# Antibody variants against a bacterial divalent cation tolerance protein

Target, the divalent cation tolerance protein: MVAEHVIVTSTTDSEAAAGELAARVIEERLGACAQVVGPVTSVYRWEGEVRTDREWRVEVKTTAGRVAALAERIKQLHGYDLPEVIATPIEGGSAEYLAWVTTESGNGG

Starting Fv and first reference, numbered sequentially along each chain: VH: QVQLVQSGAEVKKPGASVKVSCKAFGYNFLFYRMHWVRQAPGQGLEWVGWIFPLNGNTRYAQKFQGRVTMTRDTSISTAYMELSRLRSDDTAVYYCARRNGFRLRAYRDYWGQGTMVTVSS VL: DIQMTQSPSSVSASVGDRVTIACQASQSIWDDLNWYQQRPGKAPQLLIYKASNLESGVPSRFSGSGSGTDFTLTINSLQPEDFATYYCQQFKYNIVTFGGGTKLEIK

Predicted structure:
């Protein structure tokens, strides 16, 4: 089964940047709801070293059909050269909530 | 370690095009945007745009839209900036620069040595 | 594009003086601002990133402050090597704009 609804996740280096990213993608109808979660601790390898940073996660509820546009827009708005932009399937939920996600993730039209 | 080496000086006539190269050493060329910045003699710094080598995506300053094309050759870790329909006020030193944009703490900028482009009749 | 207004365009000062340089953005850029130093004939060098963070190897007499639209670079106790041109640079939304520059000259 291919999930119709997804959560697209990205991370930023400040809560303010995450908040603006969330606001922009919702204003542009690329998703229905965006949540800012954090701070989180990120542990990763970069240029041969293990690094630890504080980040803020942005979680955008949207539809599978919007993922490509949303991902491209996140990359344009993001301050990182190589930002995290990944989609996780929503395996189910209340029908009325998921219908709302579909309605608000379109071109307004 | 990290080094950006640019092509040599160019002299061009108005209306011509110029293509400046920037070869990267000492890091993974694919994962960092390459920026281009110019500076006319006695003037300030002016951002031209960037290219992301992994996928070739670009962003240009509005002033240069329609006249600049940025490309790269990933097999030789080289970025290119081509500016067309040259005018005398395009005379400048053109720099390539890599910024560390992935995870910032004590990150370093690296700049090429600059390429002088002179546009004169 | 976001416009950056940098002031003053030049300043004349003596060794040991304190100098303050200002930048104003045409819209909020939060803390997405860098400061660069450029000596004659050389490529620019990063001094301050994200408004207030000192780049590695930069003397502690340099400091940056501000957020939103108004930013300041301060140089305490000027040294002979500090006479150069300084630029602010915003990078909000991966679009870059430099301020017009401030030339710091020996009085």
């Amino acid at each position: 089964m291919v999930a119709e609804h997804v959560i697209v996740t990205s991370t930023t280096d400040s809560e303010a940047a995450a908040g603006e990213l969330a606001a922009r993608v919702i204003e542009e109808r690329l998703g229905a709801c965006a949540q800012v979660v954090g701070p989180v601790t990120s542990v990763y390898r970069w240029e041969g070293e293990v690094r630890t940073d504080r980040e803020w996660r942005v979680e955008v509820k949207t539809t599978a059909g919007r993922v490509a546009a949303l991902a491209e827009r996140i990359k344009q708005l993001h301050g990182y050269d190589l930002p995290e932009v990944i989609a996780t399937p929503i395996e189910g939920g209340s029908a009325e909530y998921l219908a709302w996600v579909t309605t608000e993730s379109g071109n307004g039209g | 370690q990290v080094q950006l080496v640019q092509s040599g000086a160019e002299v061009k006539k108005p209306g011509a095009s110029v293509k400046v190269s920037c070869k990267a050493f000492g890091y993974n060329f694919l994962f960092y945007r390459m920026h281009w910045v110019r500076q006319a003699p006695g003037q300030g710094l002016e951002w031209v745009g960037w290219i992301f080598p992994l996928n070739g995506n670009t962003r240009y300053a509005q002033k240069f839209q329609g006249r600049v094309t940025m490309t790269r050759d990933t097999s030789i870790s080289t970025a290119y900036m081509e500016l067309s329909r040259l005018r005398s006020d395009d005379t400048a030193v053109y720099y390539c620069a890599r910024r560390n944009g992935f995870r910032l703490r004590a990150y370093r900028d690296y700049w090429g040595q600059g390429t002088m482009v002179t546009v004169s009749s | 594009d976001i416009q950056m207004t940098q002031s003053p365009s030049s300043v004349s000062a003596s060794v040991g003086d304190r100098v303050t340089i200002a930048c104003q953005a045409s819209q909020s850029i939060w803390d997405d601002l860098n400061w660069y130093q450029q000596r004659p004939g050389k490529a620019p060098q990063l001094l301050i990133y994200k408004a207030s963070n000192l780049e590695s190897g930069v003397p502690s007499r340099f400091s940056g402050s501000g957020s939103g639209t108004d930013f300041t670079l301060t140089i305490n106790s000027l040294q002979p090597e500090d006479f150069a041109t300084y630029y602010c640079q915003q990078f909000k939304y991966n679009i870059v704009t430099f301020g017009g520059g401030t030339k710091l000259e020996i009085k």

Every structure and effect on binding here is a computer prediction, not a measurement.

## Heavy-chain R33K

Q: What happens when lysine replaces this CDR-H1 arginine?

A: The mutation is predicted to strengthen binding and enters the reference. Lysine keeps the salt bridge, packing and backbone hydrogen bond with target D81, but loses a bond to target Y80's backbone. These contacts do not explain the gain.

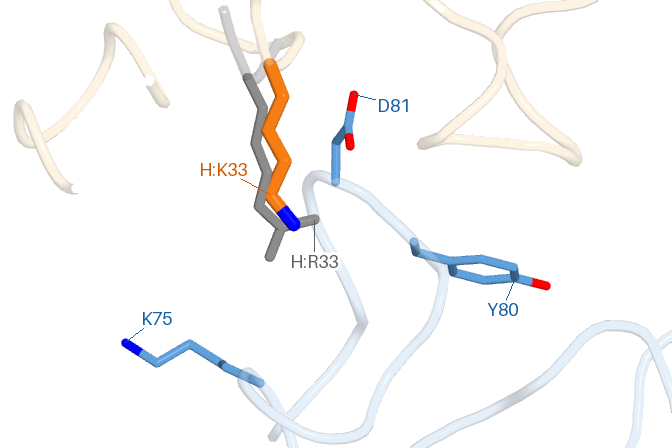
Heavy-chain R33K near target Y80 and D81, with the old side chain gray, the new orange and target residues blue. The close-ups each come from a single predicted structure, whose polar contacts are dashed; the text goes by what most predictions agree on, which may be fewer bonds.

## Heavy-chain G101H

Q: How does histidine compare with glycine in CDR-H3?

A: Predicted binding is about unchanged, so the reference stays. Histidine trades a backbone hydrogen bond with target D81 for bonds to target D13 and the G79 backbone, plus packing against G79 and Y80.

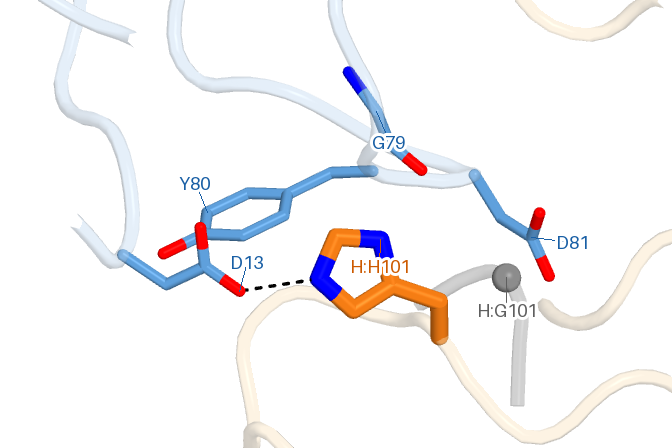
Heavy-chain G101H near target D13 and G79–D81.

## Light-chain W30V+L33F

Q: What do these CDR-L1 mutations do?

A: They give a better predicted binder, the new reference. Tryptophan covers helical target residues A16, A17 and E20, whereas valine only grazes E20. Light-chain position 33 has no lasting contact either way. New hydrogen bonds, from heavy-chain N28 to target E47 and light-chain N94 to target Q76, may contribute.

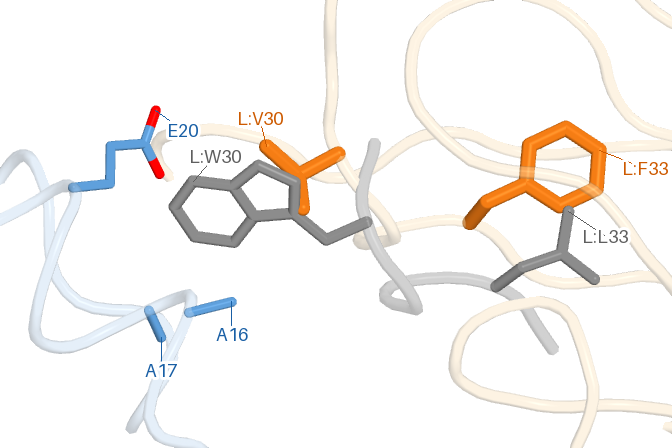
Light-chain W30V+L33F with target A16, A17 and E20.

## Heavy-chain Y32R + light-chain Y93I

Q: What if tyrosines in CDR-H1 and CDR-L3 change together?

A: The predicted effect is negative. Arginine gains salt bridges to target E47 and D81, while isoleucine only brushes target Q76 and L77. Losing the tyrosines' hydrogen bonds to target W46, E47, E20 and R24 may outweigh the added charge pairs.

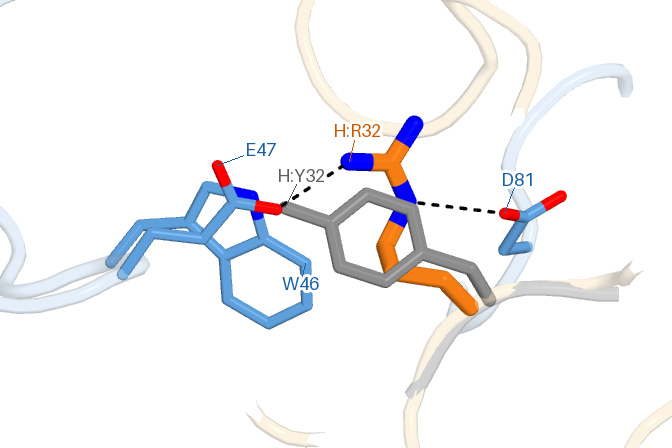
Heavy-chain Y32R near target W46, E47 and D81.

## Heavy-chain R105S + light-chain V30L

Q: How do serine in CDR-H3 and leucine in CDR-L1 fare?

A: The variant is predicted to bind more tightly and becomes the reference. Where arginine makes little contact, serine hydrogen-bonds through its backbone to target strand residues R51 and D53, and through its hydroxyl to D53. Leucine, longer than valine, rests against target A16, A17 and E20. Either mutation or both could be responsible.

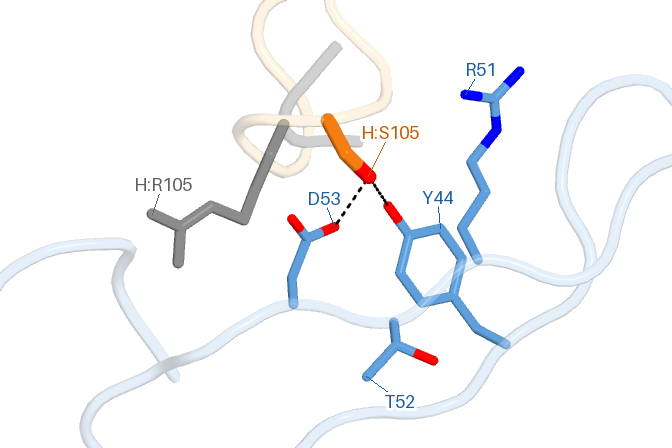
Heavy-chain R105S near target R51 and D53, with the old binder overlaid on the new pose.

## Heavy-chain R103F

Q: What does phenylalanine do at this CDR-H3 position?

A: It is predicted to weaken binding. Arginine lies against target S42, Y44, D53 and Y80 and forms a salt bridge with E55. Phenylalanine retains only Y44, suggesting that this partly acidic surface prefers a long, positive side chain.

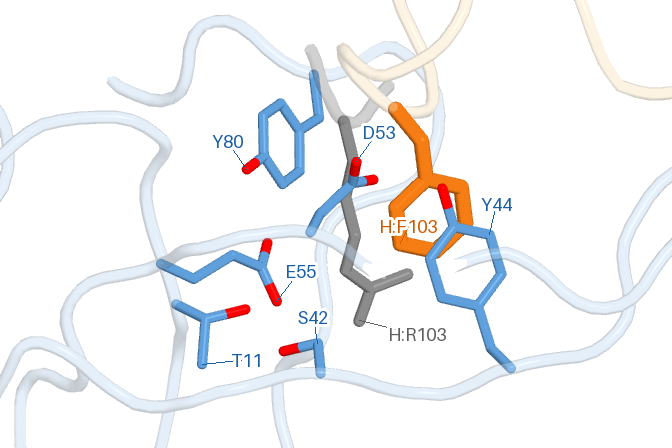
Heavy-chain R103F near target S42, Y44, D53 and E55.

## Heavy-chain G101T+F102I

Q: What follows from two branched residues in CDR-H3?

A: The result is a poorer predicted binder. Threonine bonds to the backbone of target G79 instead of D81. Isoleucine contacts target Y80 and D81 but gives up phenylalanine's packing with target Y44, W46 and L82, a plausible cost.

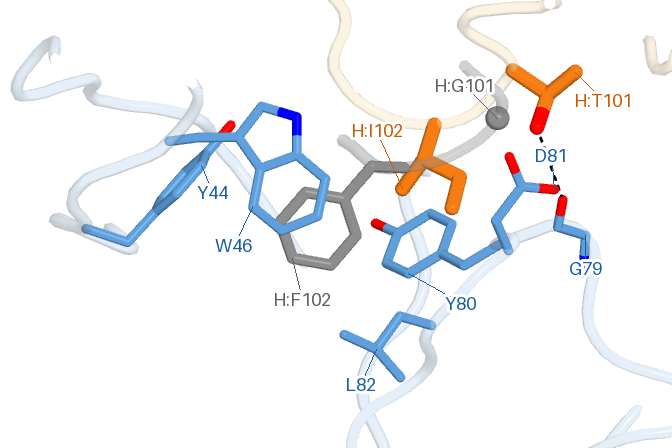
Heavy-chain G101T+F102I near target Y44, W46 and G79–L82.

## Heavy-chain G101V

Q: How does valine alone compare with glycine?

A: Predicted binding weakens. Valine preserves the backbone hydrogen bond with target D81, but heavy-chain K33 loses its own. The branched side chain may disturb the local fit.

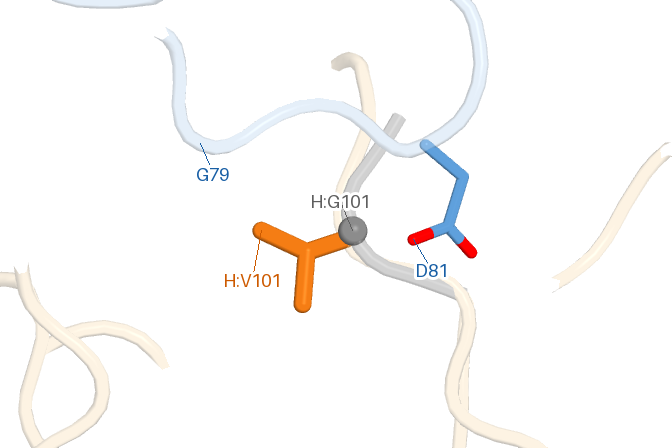
Heavy-chain G101V near target G79 and D81.

## Light-chain L30R

Q: What does a positive charge do here in CDR-L1?

A: Its predicted effect is negative. Arginine keeps the packing with target A16, A17 and E20 and adds a salt bridge to E20, so the contacts leave the decline unexplained.

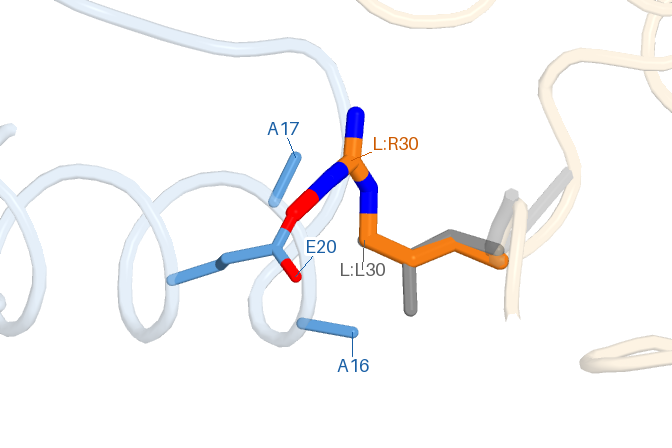
Light-chain L30R near target A16, A17 and E20.

## Heavy-chain F52T + light-chain Y93G

Q: What if small residues replace rings in CDR-H2 and CDR-L3?

A: The variant is predicted to bind far more weakly. In the reference, the phenylalanine only skims target D81 and L82, while the tyrosine hydrogen-bonds to target E20 and R24 and leans on L77. Tyrosine may be the greater loss, but the variant cannot be placed reliably on the target, so its contacts are unknown.

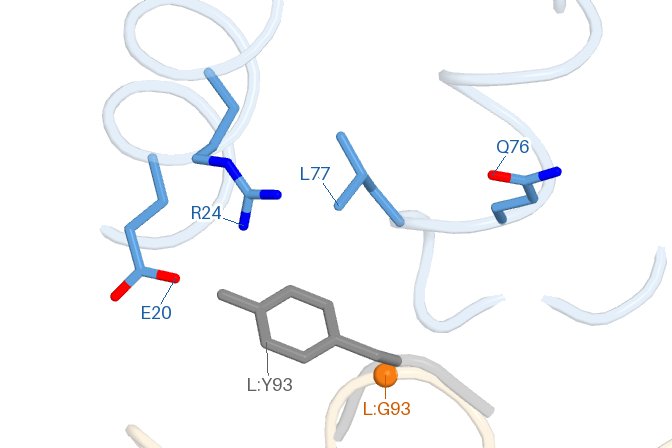
Light-chain Y93G with target E20, R24 and L77.

## Heavy-chain R98Y + light-chain N94L

Q: How does this CDR-H3 and CDR-L3 pair fare?

A: It is predicted to weaken binding. Tyrosine turns a salt bridge with target E47 into a hydrogen bond. Leucine contacts target G79 but lacks the amide that bonds to the target backbone at K75, Q76 and H78. Two heavy-chain backbone bonds to target D81 also disappear.

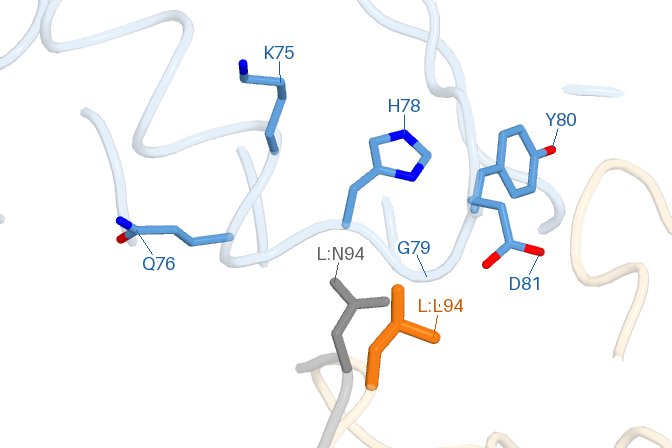
Light-chain N94L near target K75, Q76, H78 and G79.

## Heavy-chain R99H + light-chain K92Y

Q: What if rings replace charges in CDR-H3 and CDR-L3?

A: This is a poorer predicted binder. Histidine, like arginine, hardly reaches target D81. Tyrosine exchanges lysine's salt bridge with target E20 for a hydrogen bond and packing.

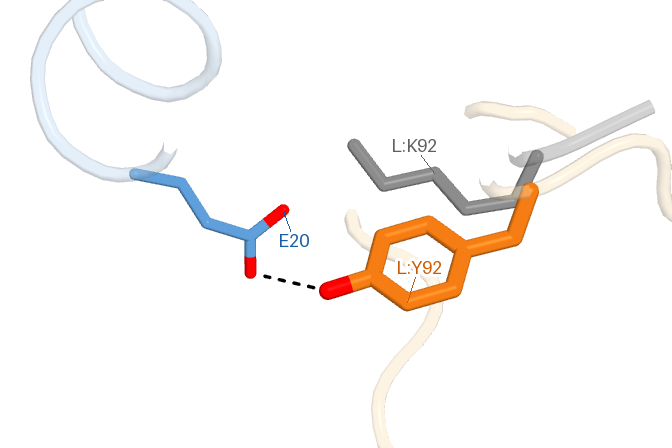
Light-chain K92Y beside target E20.

## Heavy-chain R98N+G101E

Q: What happens when CDR-H3 becomes less positive?

A: The variant is predicted to bind more weakly. Asparagine loses the salt bridge to target E47, although heavy-chain R108 forms one instead. Glutamate loses glycine's backbone bond with target D81 and may be repelled by that acidic residue.

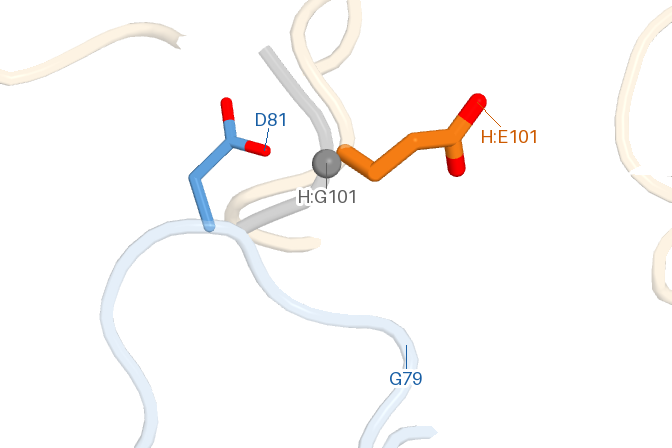
Heavy-chain G101E near target G79 and D81.

## Heavy-chain R103W

Q: How does tryptophan compare with this CDR-H3 arginine?

A: The predicted effect is negative. Tryptophan lies against target Y44, W46, D53 and E55, but only hydrogen-bonds to E55. Like phenylalanine, it removes the salt bridge and costs heavy-chain F102 its packing with target Y44; either loss may matter.

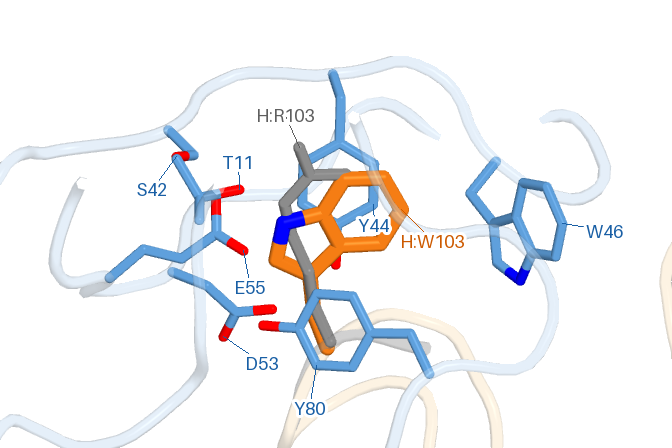
Heavy-chain R103W near target Y44, W46, D53 and E55.

## Light-chain K92Y

Q: What does this CDR-L3 mutation do alone?

A: It is enough to weaken predicted binding. The salt bridge with target E20 again gives way to a hydrogen bond and packing, suggesting that charge matters here. Heavy-chain G101 also loses its bond to target D81.

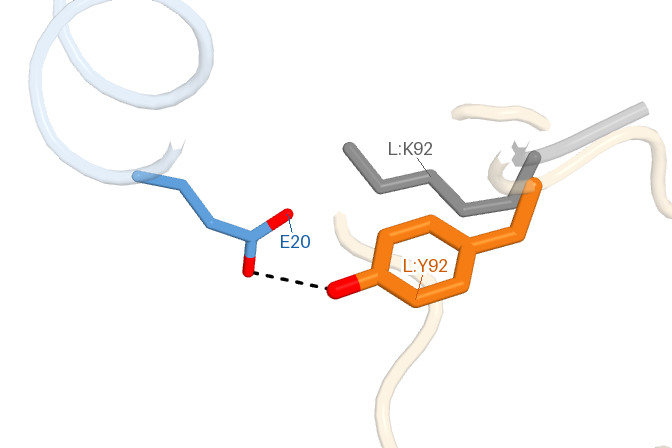
Light-chain K92Y beside target E20.

## Heavy-chain K33N + light-chain N94S

Q: How do shorter polar residues fare in CDR-H1 and CDR-L3?

A: They make a poorer predicted binder. The heavy-chain asparagine keeps lysine's contacts with target D81 and adds a hydrogen bond. Serine reaches the target backbone only at H78, and losing the bonds to K75 and Q76 may explain the decline.

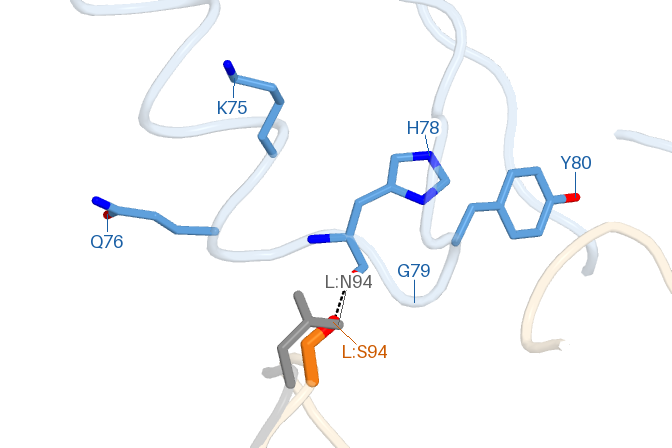
Light-chain N94S near target K75, Q76 and H78.

## Heavy-chain A106S + light-chain Y93F

Q: What if CDR-H3 gains a hydroxyl and CDR-L3 loses one?

A: Predicted binding stays about level, and the reference is kept. Serine swaps packing with target W46 for a hydrogen bond to target R51. Phenylalanine loses tyrosine's hydrogen bonds but rests against target E20, R24 and L77. The ring may matter more than the hydroxyl, unless the mutations offset each other.

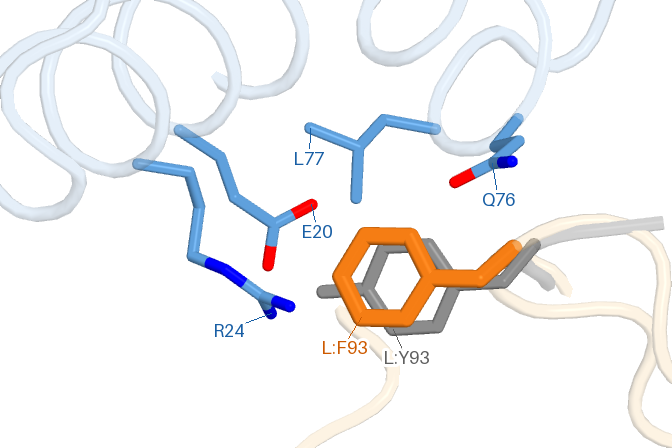
Light-chain Y93F near target E20, R24 and L77.

## Heavy-chain R33K+R105S + light-chain W30L+L33F

The best design overall carries these four mutations. It is a far better predicted binder than the start, with moderate confidence in its modelled interface.

Final sequence: VH: QVQLVQSGAEVKKPGASVKVSCKAFGYNFLFYKMHWVRQAPGQGLEWVGWIFPLNGNTRYAQKFQGRVTMTRDTSISTAYMELSRLRSDDTAVYYCARRNGFRLSAYRDYWGQGTMVTVSS VL: DIQMTQSPSSVSASVGDRVTIACQASQSILDDFNWYQQRPGKAPQLLIYKASNLESGVPSRFSGSGSGTDFTLTINSLQPEDFATYYCQQFKYNIVTFGGGTKLEIK

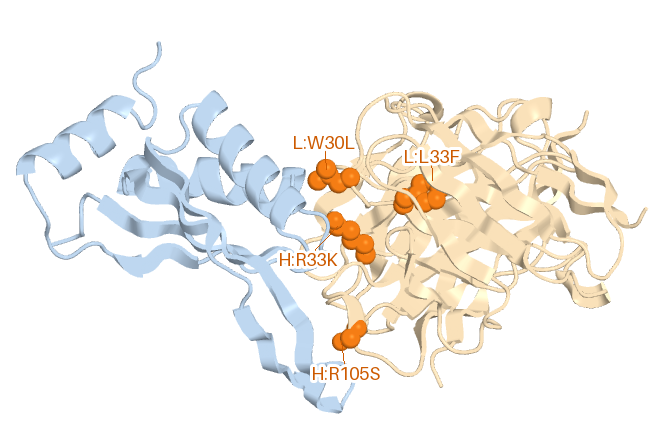
The final complex, with the target pale blue, the binder pale orange and side chains differing from the start as orange spheres.

## What this target wants from a binder

The predictions favor positive side chains at particular acidic sites: heavy-chain R103 at target E55, light-chain K92 at target E20 and, less certainly, heavy-chain R98 at target E47. Lysine is preferred to arginine at heavy-chain 33, and leucine to arginine at light-chain 30, so an extra salt bridge is no guarantee.

The paired mutations suggest keeping aromatic rings at heavy-chain 32 and 102, around target W46, and at light-chain 93, against the target's helices. They also point to small polar residues for hydrogen bonding: serine at heavy-chain 105 along the target strand, and asparagine at light-chain 94 against the target backbone. Heavy-chain 101 suits glycine and tolerates histidine.

The predictions disfavor valine at heavy-chain 101, aromatic replacements at heavy-chain 103 or light-chain 92 and, most strongly, removing the rings at heavy-chain 52 and light-chain 93 together.